The target is a TRAG family protein from Bacillus.

Target sequence: MESATNLLAGIILYLNQRHGNLYYLDLEKVREFVQQAKEKDPYLLELSELLKKDHPAYQMFSVLALSAKETRQGTISTLLRILDEQQEQYEKLEKQREYLGFQY

Starting minibinder: GPEERARRQFAVSLTALGIALGKPPSPEIIERIRDIIRDNPDAPSMDIVSAVLRLAFSQFAKDKAAQ

This is the structural model for those sequences.
Amino acid sequence: MESATNLLAGIILYLNQRHGNLYYLDLEKVREFVQQAKEKDPYLLELSELLKKDHPAYQMFSVLALSAKETRQGTISTLLRILDEQQEQYEKLEKQREYLGFQY
Amino acid sequence: GPEERARRQFAVSLTALGIALGKPPSPEIIERIRDIIRDNPDAPSMDIVSAVLRLAFSQFAKDKAAQ
Repeated sequence: MESATNLLAGIILYLNQRHGNLYYLDLEKVREFVQQAKEKDPYLLELSELLKKDHPAYQMFSVLALSAKETRQGTISTLLRILDEQQEQYEKLEKQREYLGFQY
Repeated sequence: GPEERARRQFAVSLTALGIALGKPPSPEIIERIRDIIRDNPDAPSMDIVSAVLRLAFSQFAKDKAAQ
């Protein structure tokens, strides 16, 4: 949980800086990033090599990229499961809002 | 500057809350985020966003348990 939370924080900070507009960052874009990191094992290492060392996510990506593959892939899979759970909860609340006429 | 940095931390924290809660944050949680940022002016953004995410997941678990 703590490692997946730290990874998520790093991803949000990375995508926020890369895009320069928080308005476009959502759960779907974060999930896409996590899926890429799951599918391509060296993804985080390659990304950390492109980041400046003072980037807020640099140390998180570097530490995870240099960890054992099982630890890295376990953390990524845990995060993907968390994001899927949040997506399911969001969809439930969307259905309840439509039924009740509820506004956010 | 430090004001600009705090504004950026607040903005990204709101995004993190939305992702972690699966719904808009309450005014109470928003004020706790302001307190976290204000009380930790020298903290790296990683630490701020991680603390915000832990807060959001704790609130999500409480909300789920109350169902």

All structures and binding effects here are model predictions, so experiments could show something different.

## Variant 1: p.Val12Trp

The p.Val12Trp variant versus the starting design: the variant is predicted to bind more weakly. Val12, in the binder's first helix, sits against target Ile12, Leu13 and Asn16. Tryptophan keeps the last two but loses target Ile12, and contacts shift around binder Ile19, Ser45 and Met46. Changes spread over two helices suggest that the bulky indole fits only by nudging the binder out of position. Valine stays.

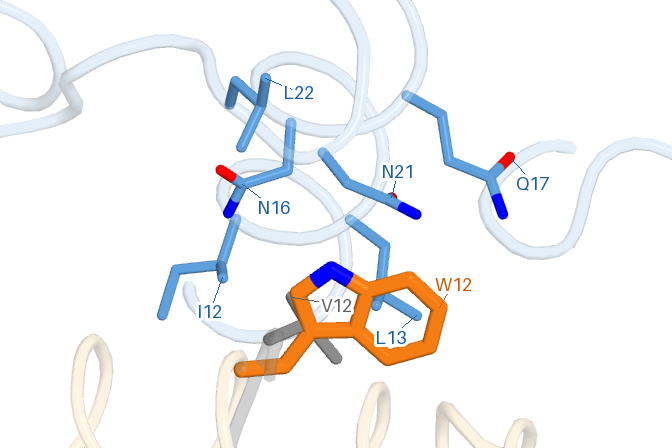
Binder p.Val12Trp near target Ile12, Leu13 and Asn16, with the old side chain in gray, the new one in orange and target residues in blue. In every panel, a dashed line is a polar contact in that particular model; the text counts only contacts that most of the models share.

## Variant 2: p.Ser50Lys

Given p.Ser50Lys, the variant is expected to surpass the starting design in binding the target. Ser50, in the binder's third helix, hydrogen bonds to target Asn6. Lysine lies against that asparagine instead, and binder Ser45 loses touch with target Leu13. The methylene stretch of lysine may cover more surface than serine can, outweighing a hydrogen bond for which water probably competes. The edit is carried forward.

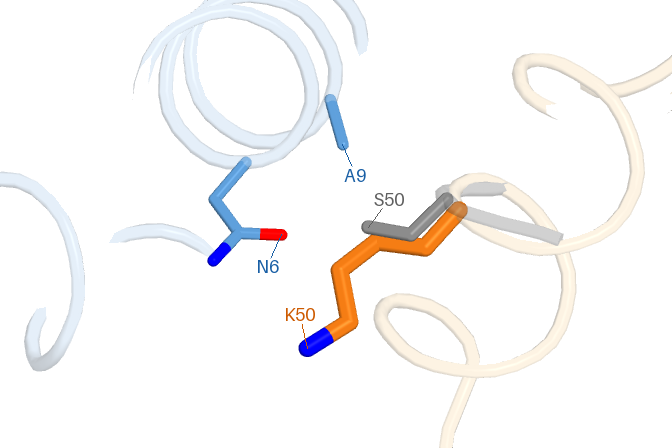
Binder p.Ser50Lys beside target Asn6 and Ala9.

## Variant 3: p.Ala16Met

The p.Ala16Met edit is predicted to reduce affinity sharply relative to the best design so far. In the binder's first helix, the methyl group of Ala16 rests on target Ile12. With methionine, the model cannot place the binder reliably, so there are no new contacts to interpret. An alanine that reaches the target implies a close approach of the backbone, which probably leaves no room for a long side chain. Alanine is kept.

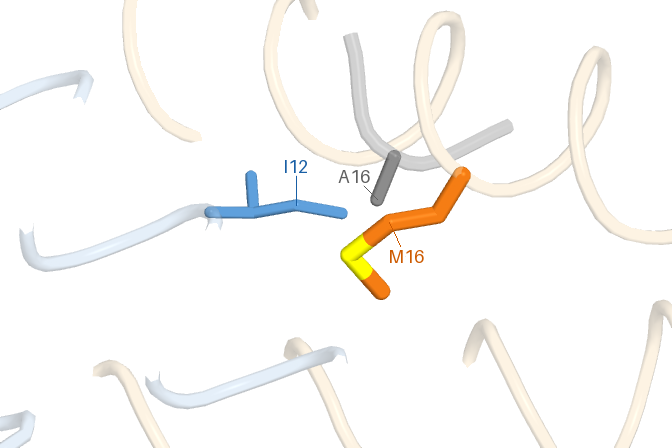
The site of binder p.Ala16Met, with target Ile12.

## Variant 4: p.Lys23Tyr

With p.Lys23Tyr, the complex is predicted to form about as readily as with the best design so far. Binder Lys23 lies in a loop and only grazes target Leu93. Tyrosine finds no lasting partner, although binder Ile19 picks up target Val30. The position seems too peripheral for an aromatic ring to bury useful surface, and the edit is not adopted.

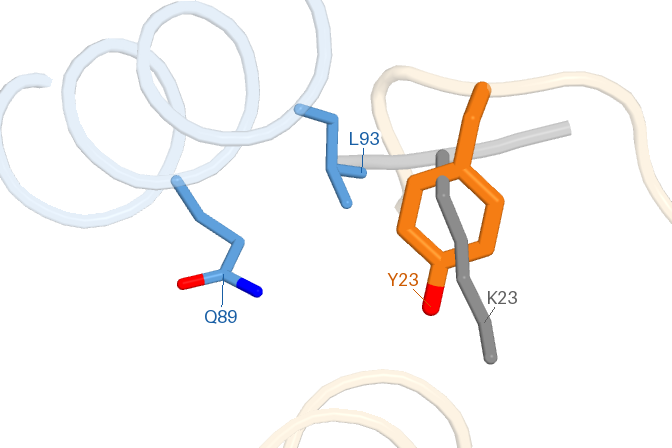
Binder p.Lys23Tyr with target Gln89 and Leu93.

## Variant 5: p.Phe57Leu

Set against the best design so far, the p.Phe57Leu variant is predicted to bind far more weakly. Phe57, in the binder's third helix, spans target Leu8 and Ile82, two hydrophobic residues distant in sequence. The leucine variant yields no trustworthy bound arrangement. Since leucine is also hydrophobic, the likely problem is losing the reach and broad face of the ring. Phenylalanine remains.

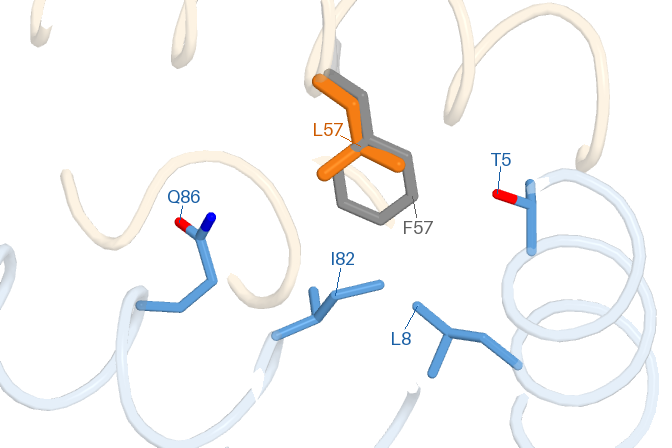
The site of binder p.Phe57Leu among target Thr5, Leu8, Ile82 and Gln86.

## Variant 6: p.Ala11Arg

Given p.Ala11Arg, the variant is expected to bind better than the best design so far. Ala11, in the binder's first helix, has no consistent contact with the target, and arginine only brushes target Asn21. So light a touch does not really explain the gain. A long, charged side chain may suit this edge of the interface through solvation or longer-range electrostatics, but that is conjecture. Arg11 joins Lys50 in the binder.

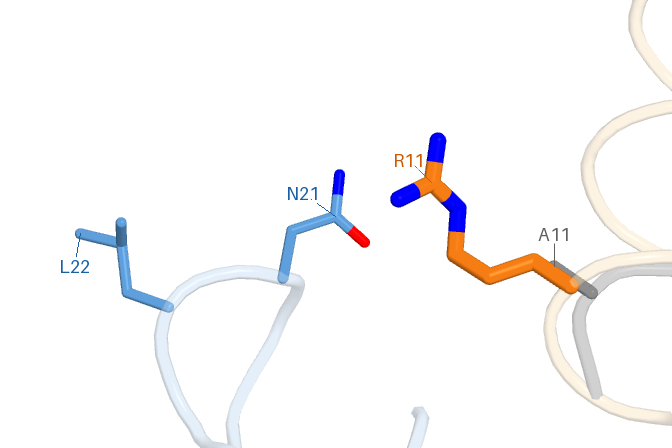
Binder p.Ala11Arg near target Asn21 and Leu22.

## Variant 7: p.Leu21Ala

The p.Leu21Ala edit lowers predicted affinity compared with the best design so far. At this position in the binder's first helix, leucine and alanine both make only glancing contact with target Gln86, and the variant even adds a contact between binder Ile19 and target Leu25. The interface therefore offers no clear reason for the loss. Leucine might support the binder's own fold, and it is retained.

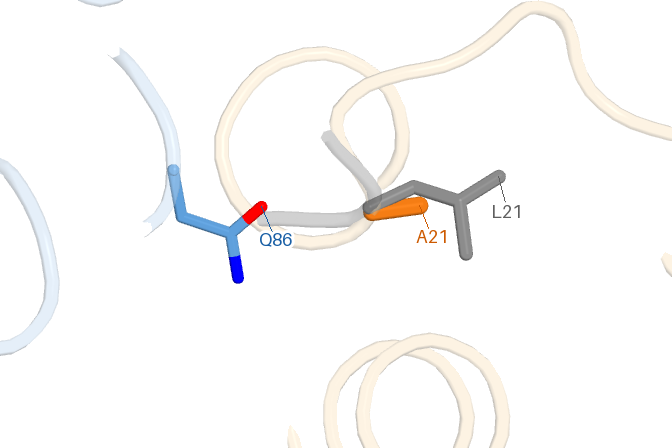
Binder p.Leu21Ala next to target Gln86.

## Variant 8: p.Ile19Val

After p.Ile19Val, the complex is expected to form much less readily than with the best design so far. Ile19, in the binder's first helix, nestles against target Ile12, Asp26 and Leu27. Valine keeps target Asp26 and Leu27 and gains Val30, but no longer reaches Ile12. Both side chains are hydrophobic and beta-branched, differing by one carbon, so the large penalty suggests a recess that has to be filled closely. Isoleucine stays.

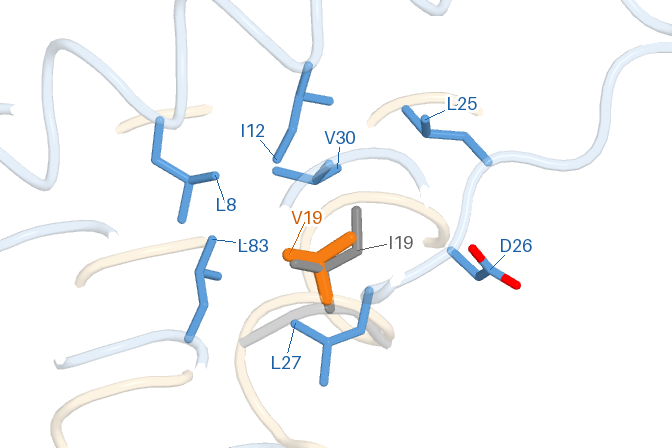
Binder p.Ile19Val surrounded by target residues including Ile12, Asp26, Leu27 and Val30.

## Variant 9: p.Ala16Leu

The p.Ala16Leu variant versus the best design so far: modelled binding is far weaker. Binder Ala16 now touches target Ile12 only lightly, yet leucine leaves the binder without a dependable docked position. Flexible methionine and branched leucine thus fare alike. Both are good helix formers, which points to crowding as a likelier cause than poor helix propensity. The edit is dropped.

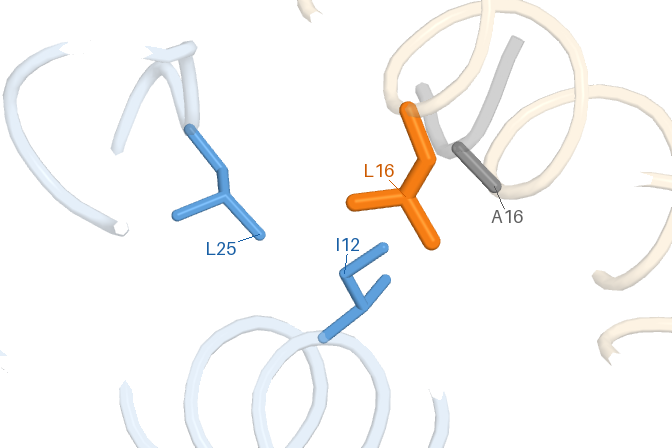
Binder p.Ala16Leu laid onto the earlier design's pose, with target Ile12 and Leu25.

## Variant 10: p.Thr15Val

Given p.Thr15Val, the variant is expected to outdo the best design so far in binding the target. Thr15, in the binder's first helix, leans on Leu25 in a target loop, and valine does the same. Elsewhere, the backbone of binder Gly18 gains a hydrogen bond to target Tyr90, while binder Phe57 loses target Thr5.

Valine has nearly the shape of threonine, with a methyl in place of the hydroxyl. That plausibly suits a leucine neighbor better, since no polar group has to shed water, though the new hydrogen bond may also contribute. The edit is carried forward.

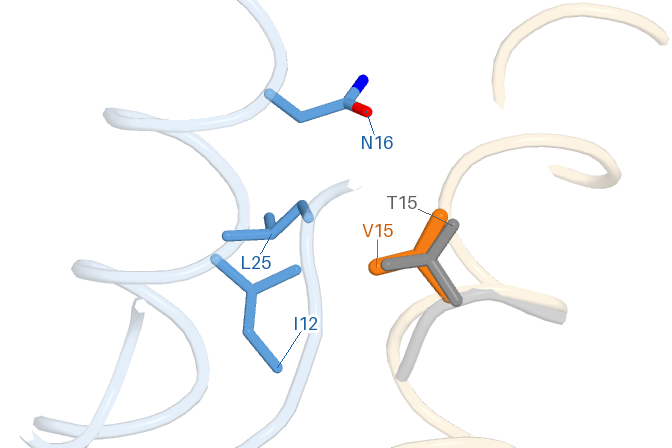
Binder p.Thr15Val with target Ile12, Asn16 and Leu25.

## Variant 11: p.Val12Ile

The p.Val12Ile edit is predicted to be roughly neutral for affinity relative to the best design so far. Binder Val12 at this stage touches target Leu13 and Asn16. Isoleucine keeps both and adds target Ile12, while binder Met46 loses target Gly10. Taken with the tryptophan result, the site appears to tolerate one extra carbon without rewarding it, and to resist a much larger group. The binder keeps valine.

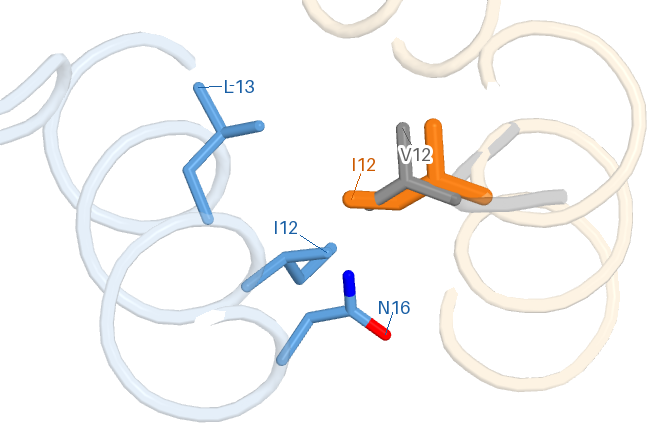
Binder p.Val12Ile facing target Ile12, Leu13 and Asn16.

## Variant 12: p.Phe60Arg

With p.Phe60Arg, the modelled complex forms about as readily as that of the best design so far. Phe60, in the binder's third helix, lies across target Glu85, Gln86 and Gln89, a polar patch. Arginine instead makes a salt bridge to target Glu85 and a hydrogen bond to Gln86. Meanwhile, binder Met46 loses target Gly10, and binder Gln67 loses its hydrogen bond to target Lys92. The new polar interactions seem to repay roughly what is given up, and the edit is not taken forward.

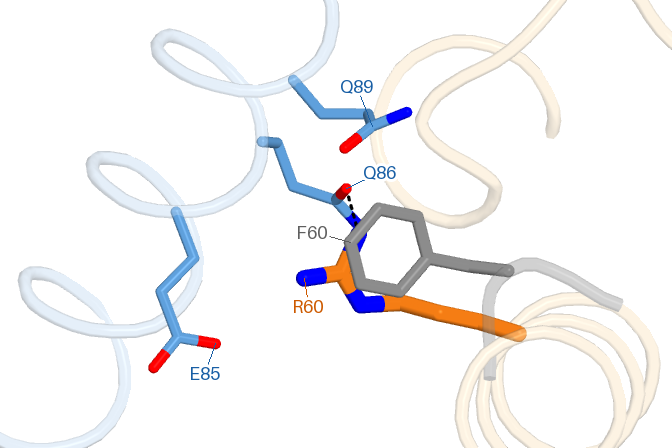
Binder p.Phe60Arg beside target Glu85, Gln86 and Gln89.

## Variant 13: p.Met46Ala

The p.Met46Ala variant and the best design so far are predicted to bind about equally well. Met46, in the binder's third helix, touches target Ala9, Gly10, Leu13 and Met60. Alanine retains only target Met60, which binder Lys50 now also reaches. The lysine may compensate, or the flexible methionine may contribute less than its spread of contacts suggests. With no gain from the edit, methionine stays.

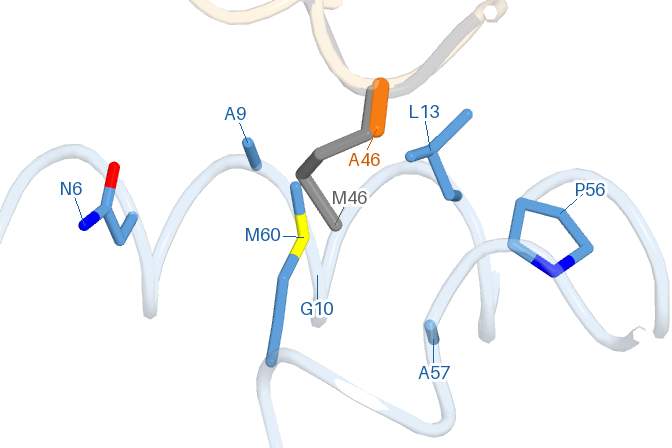
Binder p.Met46Ala near target residues including Ala9, Gly10, Leu13 and Met60.

## Variant 14: p.Phe60Met

Given p.Phe60Met, binding is expected to fall far short of the best design so far. Where binder Phe60 covers target Glu85, Gln86 and Gln89, methionine merely skims Gln86. The hydrogen bonds from binder Gly18 to target Tyr90 and from binder Gln67 to target Lys92 disappear, and binder Phe57 trades target Leu8 for Thr5.

Arginine is tolerated here, so a ring is not essential. Methionine presumably suffers because it supplies neither the flat surface of phenylalanine nor the polar bonds of arginine. Phenylalanine is retained.

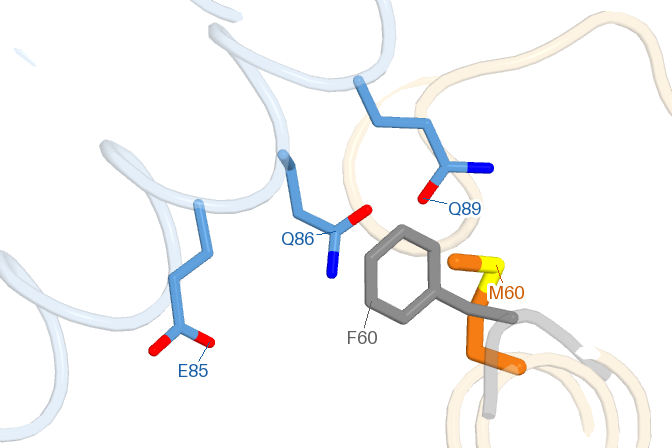
Binder p.Phe60Met with target Glu85, Gln86 and Gln89.

## Variant 15: p.Leu53Ala

The p.Leu53Ala edit greatly reduces computed affinity compared with the best design so far. Leu53, in the binder's third helix, fits among target Thr5, Leu8, Ala9 and Ile12. With alanine, no convincing binding mode emerges. Cutting back to a methyl probably leaves a gap over this largely hydrophobic helix face, in the middle of the interface. The edit is discarded.

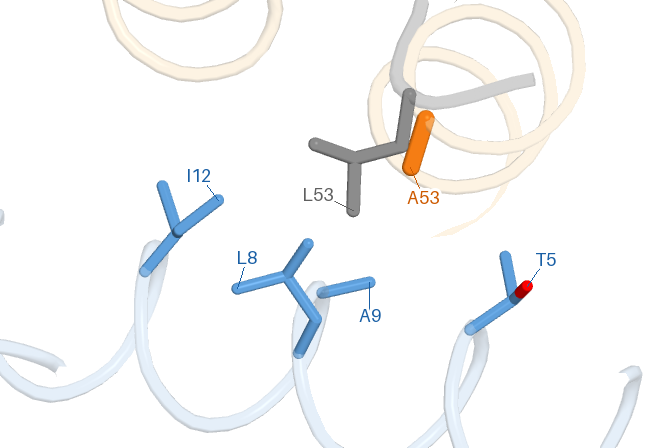
The site of binder p.Leu53Ala, with target Thr5, Leu8, Ala9 and Ile12.

## Variant 16: p.Leu53Phe

After p.Leu53Phe, the complex is predicted to form far less readily than with the best design so far. Phenylalanine preserves leucine's contacts with target Leu8, Ala9 and Ile12 but loses Thr5. Binder Ile19 gives up target Asp26 and gains a backbone hydrogen bond to target Gln86, while binder Met46 loses target Gly10. The rigid ring may force the binder to sit differently. As both a smaller and a larger residue do badly, the site appears to select for shape, and leucine stays.

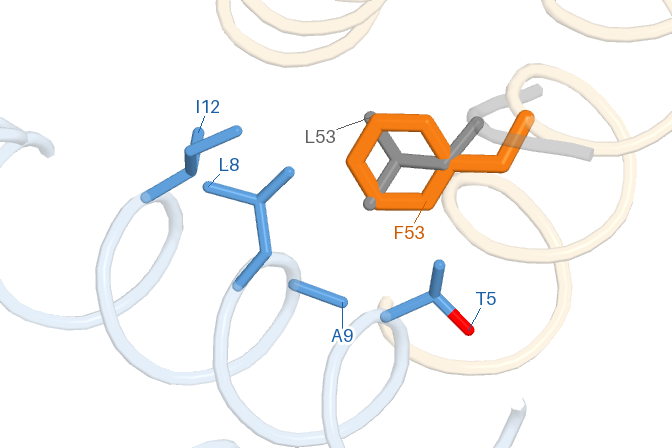
Binder p.Leu53Phe among target Thr5, Leu8, Ala9 and Ile12.

## The resulting design

The best design overall carries p.Ala11Arg, p.Thr15Val and p.Ser50Lys. It is predicted to bind far better than the starting design, and its interface is modelled with confidence.

Final sequence: GPEERARRQFRVSLVALGIALGKPPSPEIIERIRDIIRDNPDAPSMDIVKAVLRLAFSQFAKDKAAQ

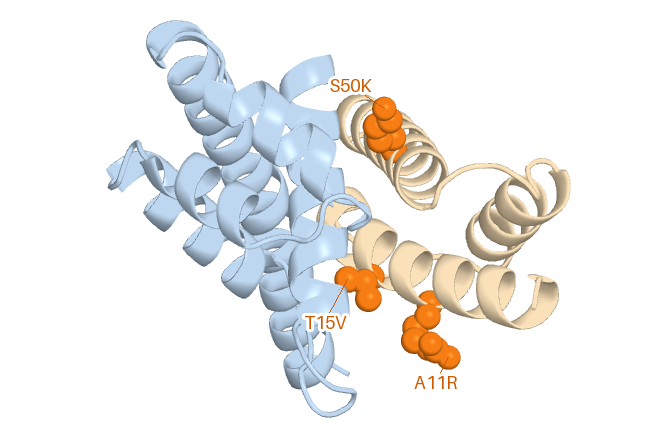
The whole final complex, with the target in pale blue, the binder in pale orange and the changed binder side chains Arg11, Val15 and Lys50 as orange spheres.

## What this target wants from a binder

The predictions favor closely fitted hydrophobic side chains on the binder's first and third helices, gathered around target Leu8 and Ile12. Binder Ile19, Leu53 and Phe57 appear to carry this core, with a small residue, Ala16, where the chains come close. Binder position 60 needs to engage target Glu85 and Gln86, which phenylalanine and arginine do about equally well.

Around that core, the modelled preferences in the binder are valine over threonine at position 15, valine or isoleucine at 12, lysine at 50 and arginine at 11. Binder Leu21 is worth keeping despite its slight contact, while positions 23 and 46 tolerate the replacements tried.

For predicted binding, the binder edits to avoid are enlarging Ala16, putting a bulky ring at position 12, trimming Ile19 or Phe57, making Leu53 much smaller or larger, and using methionine at position 60. Each of these swaps one hydrophobic residue for another, so size and shape appear to matter here as well as hydrophobicity.